The target is a BadM/Rrf2 family transcriptional regulator from Thermoactinomycetaceae, possibly just one domain of the protein. The site lies on helices and adjoining loops in the C-terminal half of the chain, and the binder is a 118-residue nanobody.

Target sequence: MNSDFSLAVHSLLLLAHHSEQMITSDVIAASACVHPVRARKILSLLCKNHYICSKEGAGGGFFLAKHATDIWLDELYQLISTGSLKPKCPKRNDDCLIGSNIEHVLEGIFSEAEKQVVKFLNGYNIADVLKLIKQEQN

Starting nanobody: QVQLVESGGGLVQPGGSLRLSCVASGFTVSDYHMNWFRQAPGKEREFVAGVLMLRGTTYYADSVKGRFTVSRDDAKNTVYLQMNSLKPEDTGVYYCKRNPTRYEPELWGQGTQVTVSS

Predicted complex (target, then binder):
Amino acid sequence: MNSDFSLAVHSLLLLAHHSEQMITSDVIAASACVHPVRARKILSLLCKNHYICSKEGAGGGFFLAKHATDIWLDELYQLISTGSLKPKCPKRNDDCLIGSNIEHVLEGIFSEAEKQVVKFLNGYNIADVLKLIKQEQN
Amino acid sequence: QVQLVESGGGLVQPGGSLRLSCVASGFTVSDYHMNWFRQAPGKEREFVAGVLMLRGTTYYADSVKGRFTVSRDDAKNTVYLQMNSLKPEDTGVYYCKRNPTRYEPELWGQGTQVTVSS
Repeated sequence: MNSDFSLAVHSLLLLAHHSEQMITSDVIAASACVHPVRARKILSLLCKNHYICSKEGAGGGFFLAKHATDIWLDELYQLISTGSLKPKCPKRNDDCLIGSNIEHVLEGIFSEAEKQVVKFLNGYNIADVLKLIKQEQN
Repeated sequence: QVQLVESGGGLVQPGGSLRLSCVASGFTVSDYHMNWFRQAPGKEREFVAGVLMLRGTTYYADSVKGRFTVSRDDAKNTVYLQMNSLKPEDTGVYYCKRNPTRYEPELWGQGTQVTVSS
């Protein structure tokens, strides 16, 4: 099962790669091997956040609203995957040193870890990822 | 103060080799994608080769694949471009570039001249 982040990036890569065309949700769903309903959910989110546009009618579909060089992976992570590194917080137990404090301590540790992930991702835009994919072809 | 300083350019005969260096100051090279560009007289700068942040995967323009090798020495905070089998069309000013991030603009060096002529 693809993550929502992976599906969003996949969709944006297809649109960047085929920048002279409109791409339908069915083409995106087929390429990503996901149900069309899930693809449309992600595309709706990307539309709402001004990453892509849609055009109705014959020859319609989706296209990028921003240049691929202006779409950064840290922004997409924050939009789609906020808090995905955080462990589930256990039920608090006020009668126990560990049980009363573990949630706060782990939240702090994983908050710092997530900051490092975001810092890492702010070095990659969609154009960078497309270039890397093309290099895998030779 | 951040800066990039290229060196190692010069005059070389066709078939010869040169090694360019790009020494970085004020930041750690492995934290950024680092690229080489070149500009022939009257032409736009064109991508030559690059090395990705951290892991250091390399990538090349088609015109230089197999002849040029980019590398990064983290201990010296330096990026290298080894240019072999040089051709007259490789002539130009070679620039080192630190790619932008979402929060930081791109950074260019001053360039170093490479001339390939018989």

All structures and binding outcomes here are computed from models, not measured. Numbering is sequential along each chain rather than following an antibody scheme. Each mutant is built on and compared with the reference, the best design so far, initially the starting nanobody.

## Mutant 1: position 102

We begin with p.Arg102Ile in CDR3. The binder's arginine lies against target Trp72, forms salt bridges with Asp74 and Glu75, and makes a backbone-to-backbone hydrogen bond with Asn122.

In the prediction, this variant looks like a worse binder than the reference and is not kept. It has no reliable placement on the target. Isoleucine is short, branched and uncharged, so it presumably cannot satisfy the acidic pair.

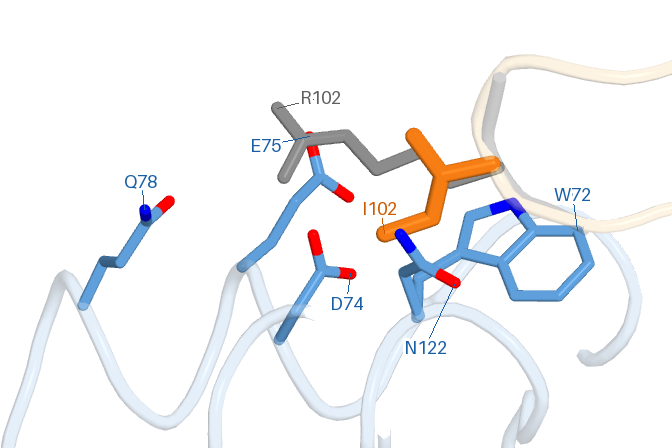
p.Arg102Ile laid onto the reference pose near target Trp72, Asp74 and Glu75, with the old side chain gray, the new one orange and target residues blue. Throughout, dashed lines are the polar contacts of just the one model drawn; some don't hold up in repeat predictions, and the text doesn't count them.

## Mutant 2: positions 56, 59 and 99

Next comes p.Gly56Asp/p.Tyr59Thr/p.Asn99Asp. In CDR2, Gly56 has no consistent contact and Tyr59 rests on target Lys131 and Gln135. In CDR3, Asn99 grazes target Asp128.

The combination seems to help predicted binding and becomes the reference. Binder Asp56 remains unengaged, Thr59 keeps the tyrosine's partners, and Asp99 sits near the like-charged Asp128. Binder Met53 and Leu54 leave target Phe120: Met53 meets Gly123, while Leu54 reaches Leu132 and hydrogen-bonds to Tyr124 through its backbone. CDR2 may be better seated, but this mutant cannot tell us which edit matters.

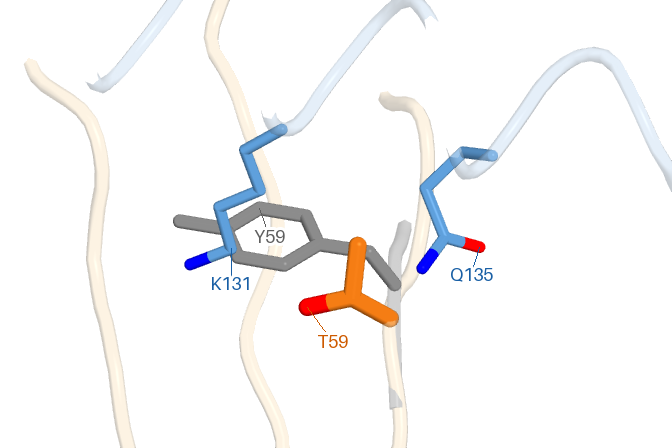
p.Tyr59Thr beside target Lys131 and Gln135.

## Mutant 3: positions 52, 102 and 103

In p.Leu52Gln/p.Arg102Phe/p.Tyr103Trp, the outgoing CDR2 leucine touches target Leu132 and the arginine pairs with Asp74 and Glu75. The CDR3 tyrosine hydrogen-bonds to target Asp74 and leans on Asn122.

The modelled complex is likely looser than with the reference, so we keep none of these edits. The nanobody docks differently, with Gln52 hydrogen-bonded to target Glu75, Phe102 against Thr82, Gly83 and Lys86, and Trp103 on a patch including Phe110 and Glu114. The new contacts apparently do not compensate for the original ones.

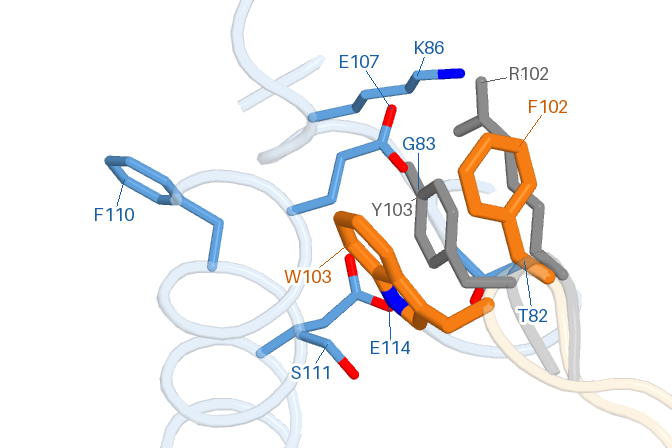
p.Arg102Phe/p.Tyr103Trp near target Thr82, Lys86, Phe110 and Glu114, with the reference laid onto the mutant's pose.

## Mutant 4: positions 55, 57 and 99

Here we have p.Arg55Lys/p.Thr57Val/p.Asp99Asn. In CDR2, Arg55 forms a salt bridge with target Glu136 and Thr57 contacts Leu132. Binder Asp99 neighbours target Asp128.

Carrying these edits, the binder is predicted to be about as strong as the reference, which stays. Lys55 finds no lasting partner, Val57 only brushes Leu132, and Asn99 skims Asp128. The salt bridge may be worth little, as exposed ones often are, although compensation among the edits is possible.

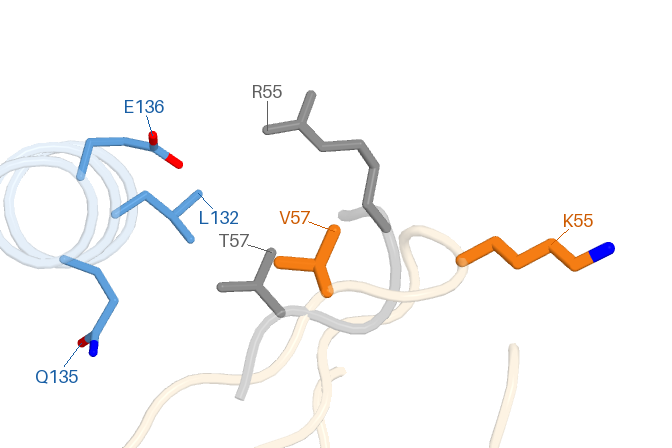
p.Arg55Lys/p.Thr57Val beside target Leu132, Gln135 and Glu136.

## Mutant 5: position 33

The edit p.His33Tyr moves us to CDR1, where the histidine hydrogen-bonds to the backbone of target Gly123 and packs against Tyr124.

It renders the binder far less sticky in the prediction and is dropped. No dependable pose emerges. Tyrosine is aromatic too, but longer, and probably cannot place its hydroxyl where the compact imidazole meets the target backbone.

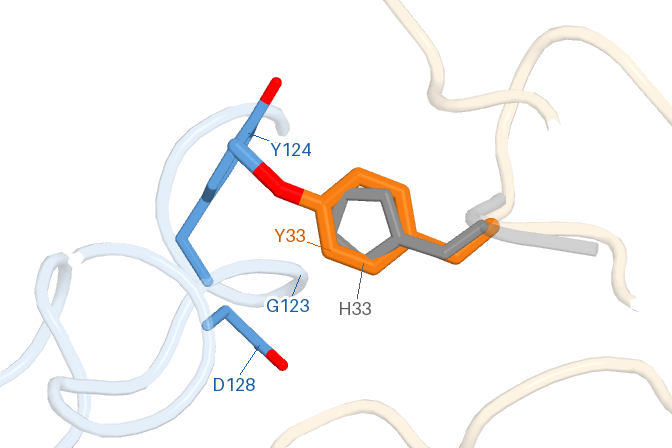
p.His33Tyr near target Gly123, Tyr124 and Asp128.

## Mutant 6: position 99

Now p.Asp99Asn comes alone, removing the binder's negative charge beside target Asp128.

The variant looks like neither a better nor a worse binder in the model, so Asp99 stays. Asn99 scarcely reaches Asp128. Binder Met53 and Leu54 return to target Phe120 and framework Phe47 meets Lys131, while Leu54 and Thr57 lose Leu132. Since this reversal costs nothing evident, the gain in mutant 2 probably owes more to position 56, position 59 or both.

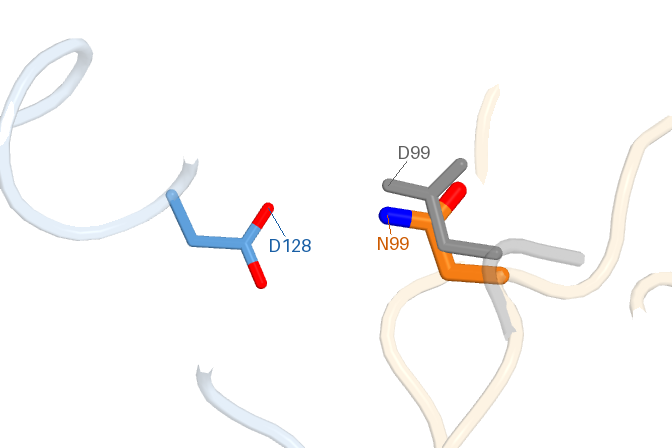
p.Asp99Asn beside target Asp128.

## Mutant 7: positions 52, 101 and 103

Consider p.Leu52Pro/p.Thr101Val/p.Tyr103Leu. Binder Leu52 sits on target Leu132, Thr101 on Asn122 and Gly123, and Tyr103 touches Asn122 while hydrogen-bonding to Asp74.

These edits seem to hurt predicted binding badly and are discarded. The model cannot place the binder with confidence. Proline could distort CDR2, and CDR3 loses hydroxyls beside a polar surface, but we cannot separate these effects.

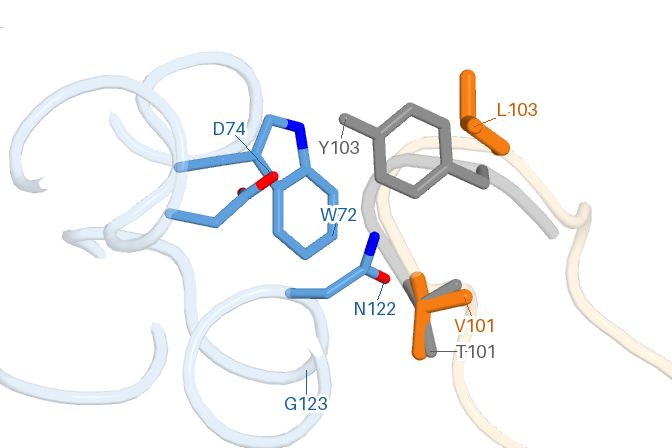
p.Thr101Val/p.Tyr103Leu near target Asp74, Asn122 and Gly123.

## Mutant 8: position 53

With p.Met53Thr, we replace a CDR2 methionine that lies across target Gly123 and Tyr124.

The predicted complex is likely tighter, and this becomes the reference. Thr53 hydrogen-bonds to target Tyr124, although binder Thr59 loses Gln135. A short polar side chain plausibly suits this loop because it supplies a directed bond with less flexibility to give up on binding.

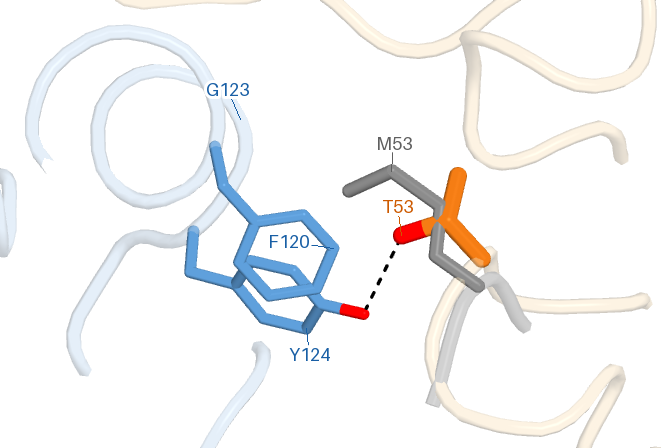
p.Met53Thr beside target Phe120, Gly123 and Tyr124.

## Mutant 9: position 103

The edit p.Tyr103Met removes the binder's ring from target Asn122 and its hydrogen bond to Asp74.

Carrying it, the binder is probably no different in computed strength, and we retain the tyrosine. Met103 only grazes Asn122, and binder Arg102 loses its salt bridge to Glu75. Neither that bridge nor the tyrosine's hydrogen bond appears essential in this setting.

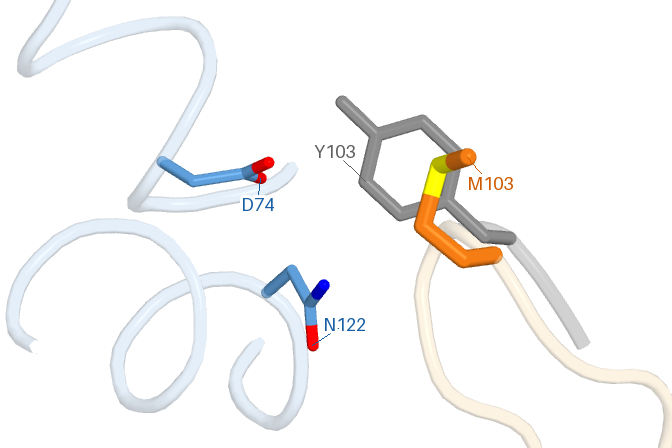
p.Tyr103Met beside target Asp74 and Asn122.

## Mutant 10: position 33

We meet p.His33Tyr again, now alongside Thr53. The binder's histidine still bonds to the backbone of target Gly123 and rests on Tyr124.

The edit is predicted to make the binder much less sticky and is rejected. Again there is no credible pose, suggesting that the difficulty is local to position 33 and is not relieved by the smaller residue at 53.

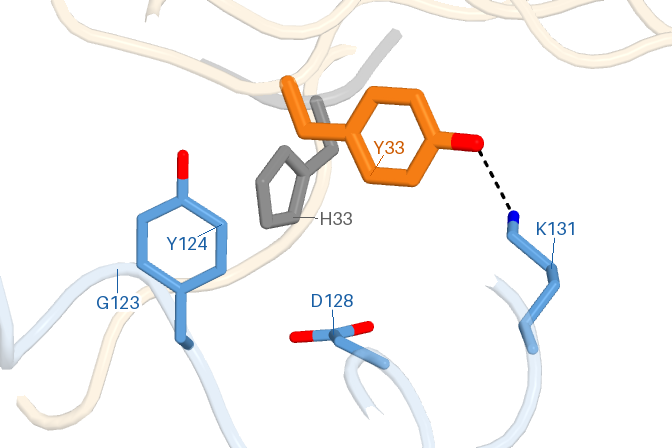
p.His33Tyr near target Gly123, Tyr124, Asp128 and Lys131.

## Mutant 11: position 33

In p.His33Ile, an aliphatic side chain replaces the same histidine, with its contacts to target Gly123 and Tyr124.

This variant looks like a worse binder in the prediction, so histidine stays. Ile33 still touches Tyr124 but cannot make the hydrogen bond. CDR2 also rearranges, with Leu52 gaining target Tyr124 and Thr53 gaining Phe120, while Leu54 and Thr57 lose Leu132. Together with the tyrosine results, this suggests that position 33 needs both compactness and a well-placed polar group.

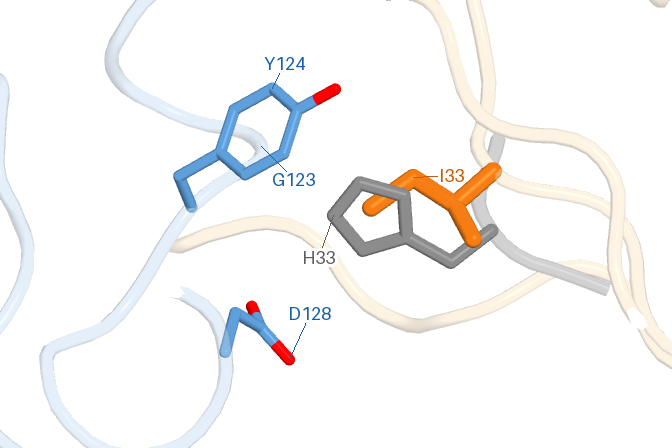
p.His33Ile beside target Gly123, Tyr124 and Asp128.

## Mutant 12: position 52

The edit p.Leu52Phe enlarges a CDR2 residue whose only partner is target Leu132.

It seems to help predicted binding, and Phe52 joins the reference. The ring spans target Asp128, Lys131 and Leu132. Binder Phe47 gains Lys131 and Thr59 regains Gln135, while Leu54 loses Leu132 and Tyr103 loses its bond to Asp74. The broad ring probably covers this helix face better, including the aliphatic stem of the lysine.

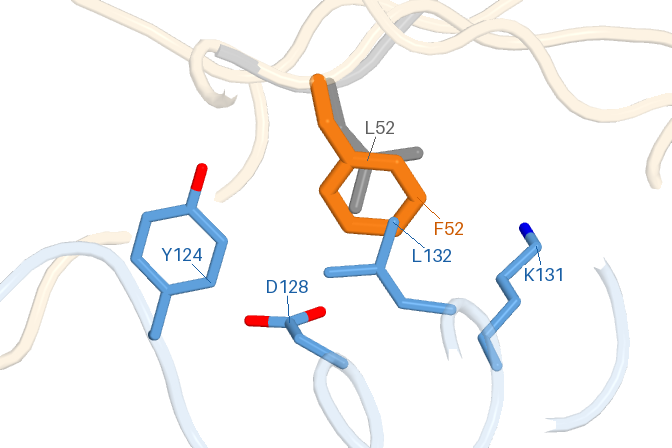
p.Leu52Phe beside target Tyr124, Asp128, Lys131 and Leu132.

## Mutant 13: position 102

Next is p.Arg102Pro. The binder's arginine now hydrogen-bonds to target Gln78, besides contacting Trp72, bridging to Asp74 and Glu75, and pairing with the Asn122 backbone.

The complex is predicted to be far looser, and arginine is retained. No convincing pose remains. Proline removes the charge and reach, lacks a backbone NH and constrains the loop, so it may disrupt side-chain and main-chain recognition together.

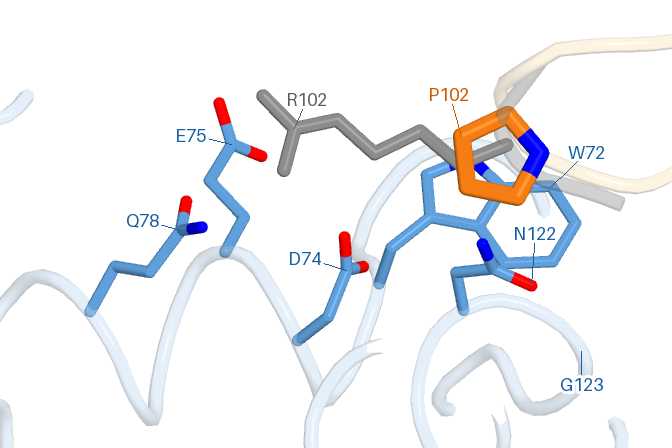
p.Arg102Pro laid onto the reference pose near target Trp72, Asp74, Glu75, Gln78 and Asn122.

## Mutant 14: positions 58, 100 and 103

In p.Thr58Ile/p.Pro100Val/p.Tyr103Gly, the CDR2 threonine bonds through its backbone to target Gln135. In CDR3, Pro100 lightly touches target Trp72 and Gly123, and Tyr103 rests on Asn122.

With these edits, the binder is expected to be much weaker and is set aside. Yet Ile58 and Val100 keep their predecessors' contacts, Gly103 still brushes Asn122, and Arg102 exchanges its Gln78 bond for packing against Asn122. Such modest changes do not explain the loss. Removing proline and adding glycine might make CDR3 too flexible.

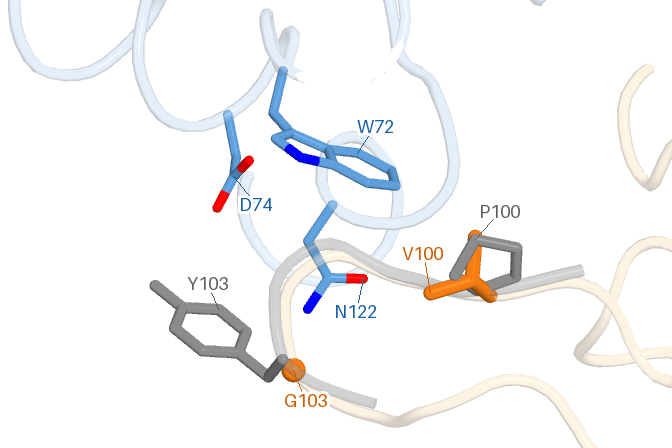
p.Pro100Val/p.Tyr103Gly near target Trp72, Asp74 and Asn122.

## Mutant 15: positions 52, 53 and 55

The set p.Phe52Leu/p.Thr53Met/p.Arg55Gly lies entirely in CDR2. Phe52 covers target Asp128, Lys131 and Leu132, Thr53 bonds to Tyr124, and Arg55 currently has no stable partner.

In the model, these edits leave the binder far less sticky, and none is kept. Leu52 reaches only Leu132, Met53 lies on Phe120 and Tyr124 without the hydrogen bond, and Gly55 is unengaged. Binder Leu54 abandons Tyr124 for Phe120. Undoing both earlier gains is a plausible cause, though the glycine may contribute.

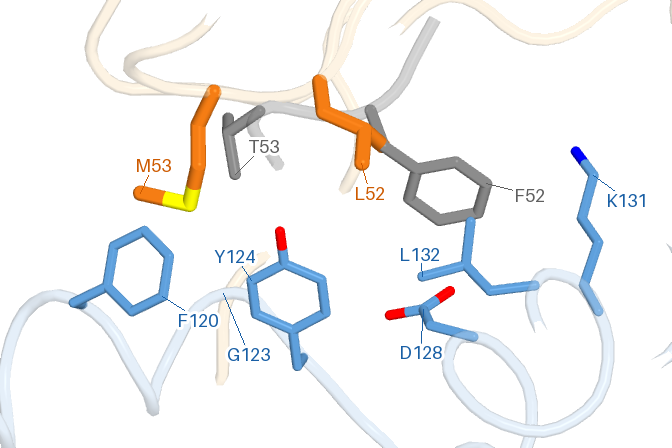
p.Phe52Leu/p.Thr53Met near target Phe120, Tyr124, Asp128, Lys131 and Leu132.

## Mutant 16: positions 54, 100 and 102

Here the edits are p.Leu54Ile/p.Pro100Thr/p.Arg102Lys. Binder Leu54 packs against target Tyr124 and bonds to it through the backbone, Pro100 skims Trp72 and Gly123, and Arg102 engages Trp72, Asp74, Glu75, Gln78 and Asn122.

The variant looks like a worse binder in the prediction, and the reference stands. Ile54 preserves the leucine's contacts and Thr100 settles against Trp72. Lys102 keeps the salt bridges and backbone bond but misses Gln78. Arginine's wider hydrogen-bonding reach or proline's rigidity may matter, but neither is isolated here.

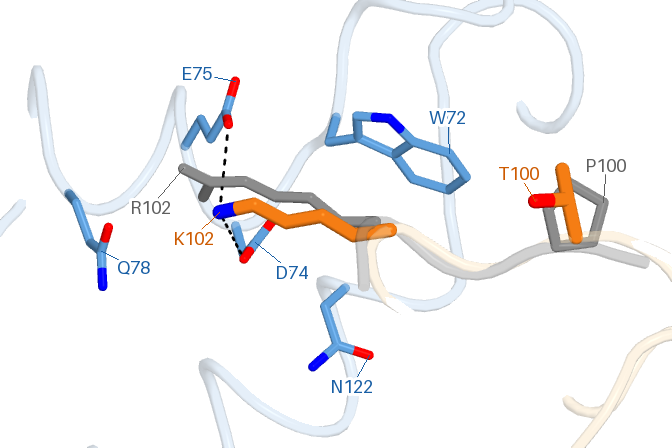
p.Pro100Thr/p.Arg102Lys beside target Trp72, Asp74, Glu75, Gln78 and Asn122.

## Mutant 17: position 52

The edit p.Phe52Tyr adds a hydroxyl to the binder's ring over target Asp128, Lys131 and Leu132.

It seems to do essentially nothing to predicted binding, so phenylalanine stays. Tyr52 has the same partners and adds no hydrogen bond, while binder Leu54 loses its packing against Tyr124. The ring itself appears to be what counts.

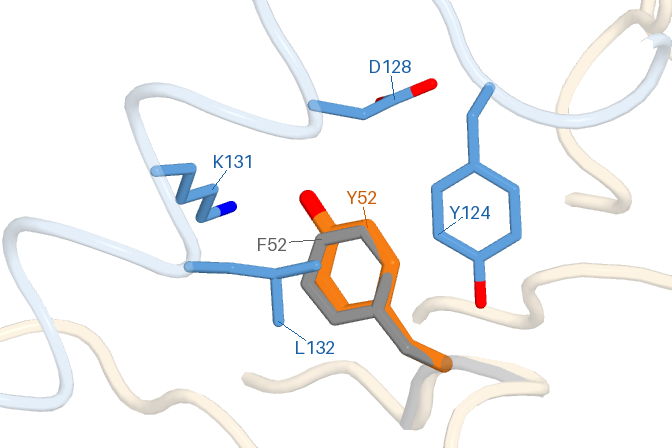
p.Phe52Tyr beside target Tyr124, Asp128, Lys131 and Leu132.

## What this target wants

The best design comes from mutant 12 and carries p.Leu52Phe/p.Met53Thr/p.Gly56Asp/p.Tyr59Thr/p.Asn99Asp. It is predicted to bind far better than the starting nanobody, with moderate confidence in the modelled interface.

Final nanobody: QVQLVESGGGLVQPGGSLRLSCVASGFTVSDYHMNWFRQAPGKEREFVAGVFTLRDTTTYADSVKGRFTVSRDDAKNTVYLQMNSLKPEDTGVYYCKRDPTRYEPELWGQGTQVTVSS

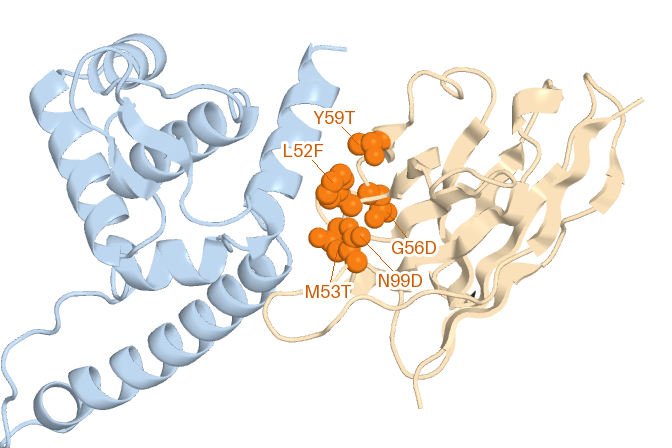
The final complex, with the target pale blue, the binder pale orange and side chains that differ from the start as orange spheres.

The predictions favor arginine at binder position 102, long and positively charged, facing target Asp74, Glu75 and Gln78. At the target's Gly123 and Tyr124 loop, they favor compact hydrogen-bonding residues, histidine at binder position 33 and threonine at 53, supported by the backbone of Leu54. Over target Asp128, Lys131 and Leu132, they favor an aromatic ring at binder position 52, either phenylalanine or tyrosine.

Binder Asp56 and Thr59 are worth keeping together, since their contributions remain unresolved. Position 99 tolerates aspartate or asparagine, and 103 tolerates methionine. The predictions argue against tyrosine or isoleucine at 33 and against nonpolar residues or proline at 102. More tentatively, because those edits came in groups, they discourage proline at 52, glycine at 103 and replacing Pro100.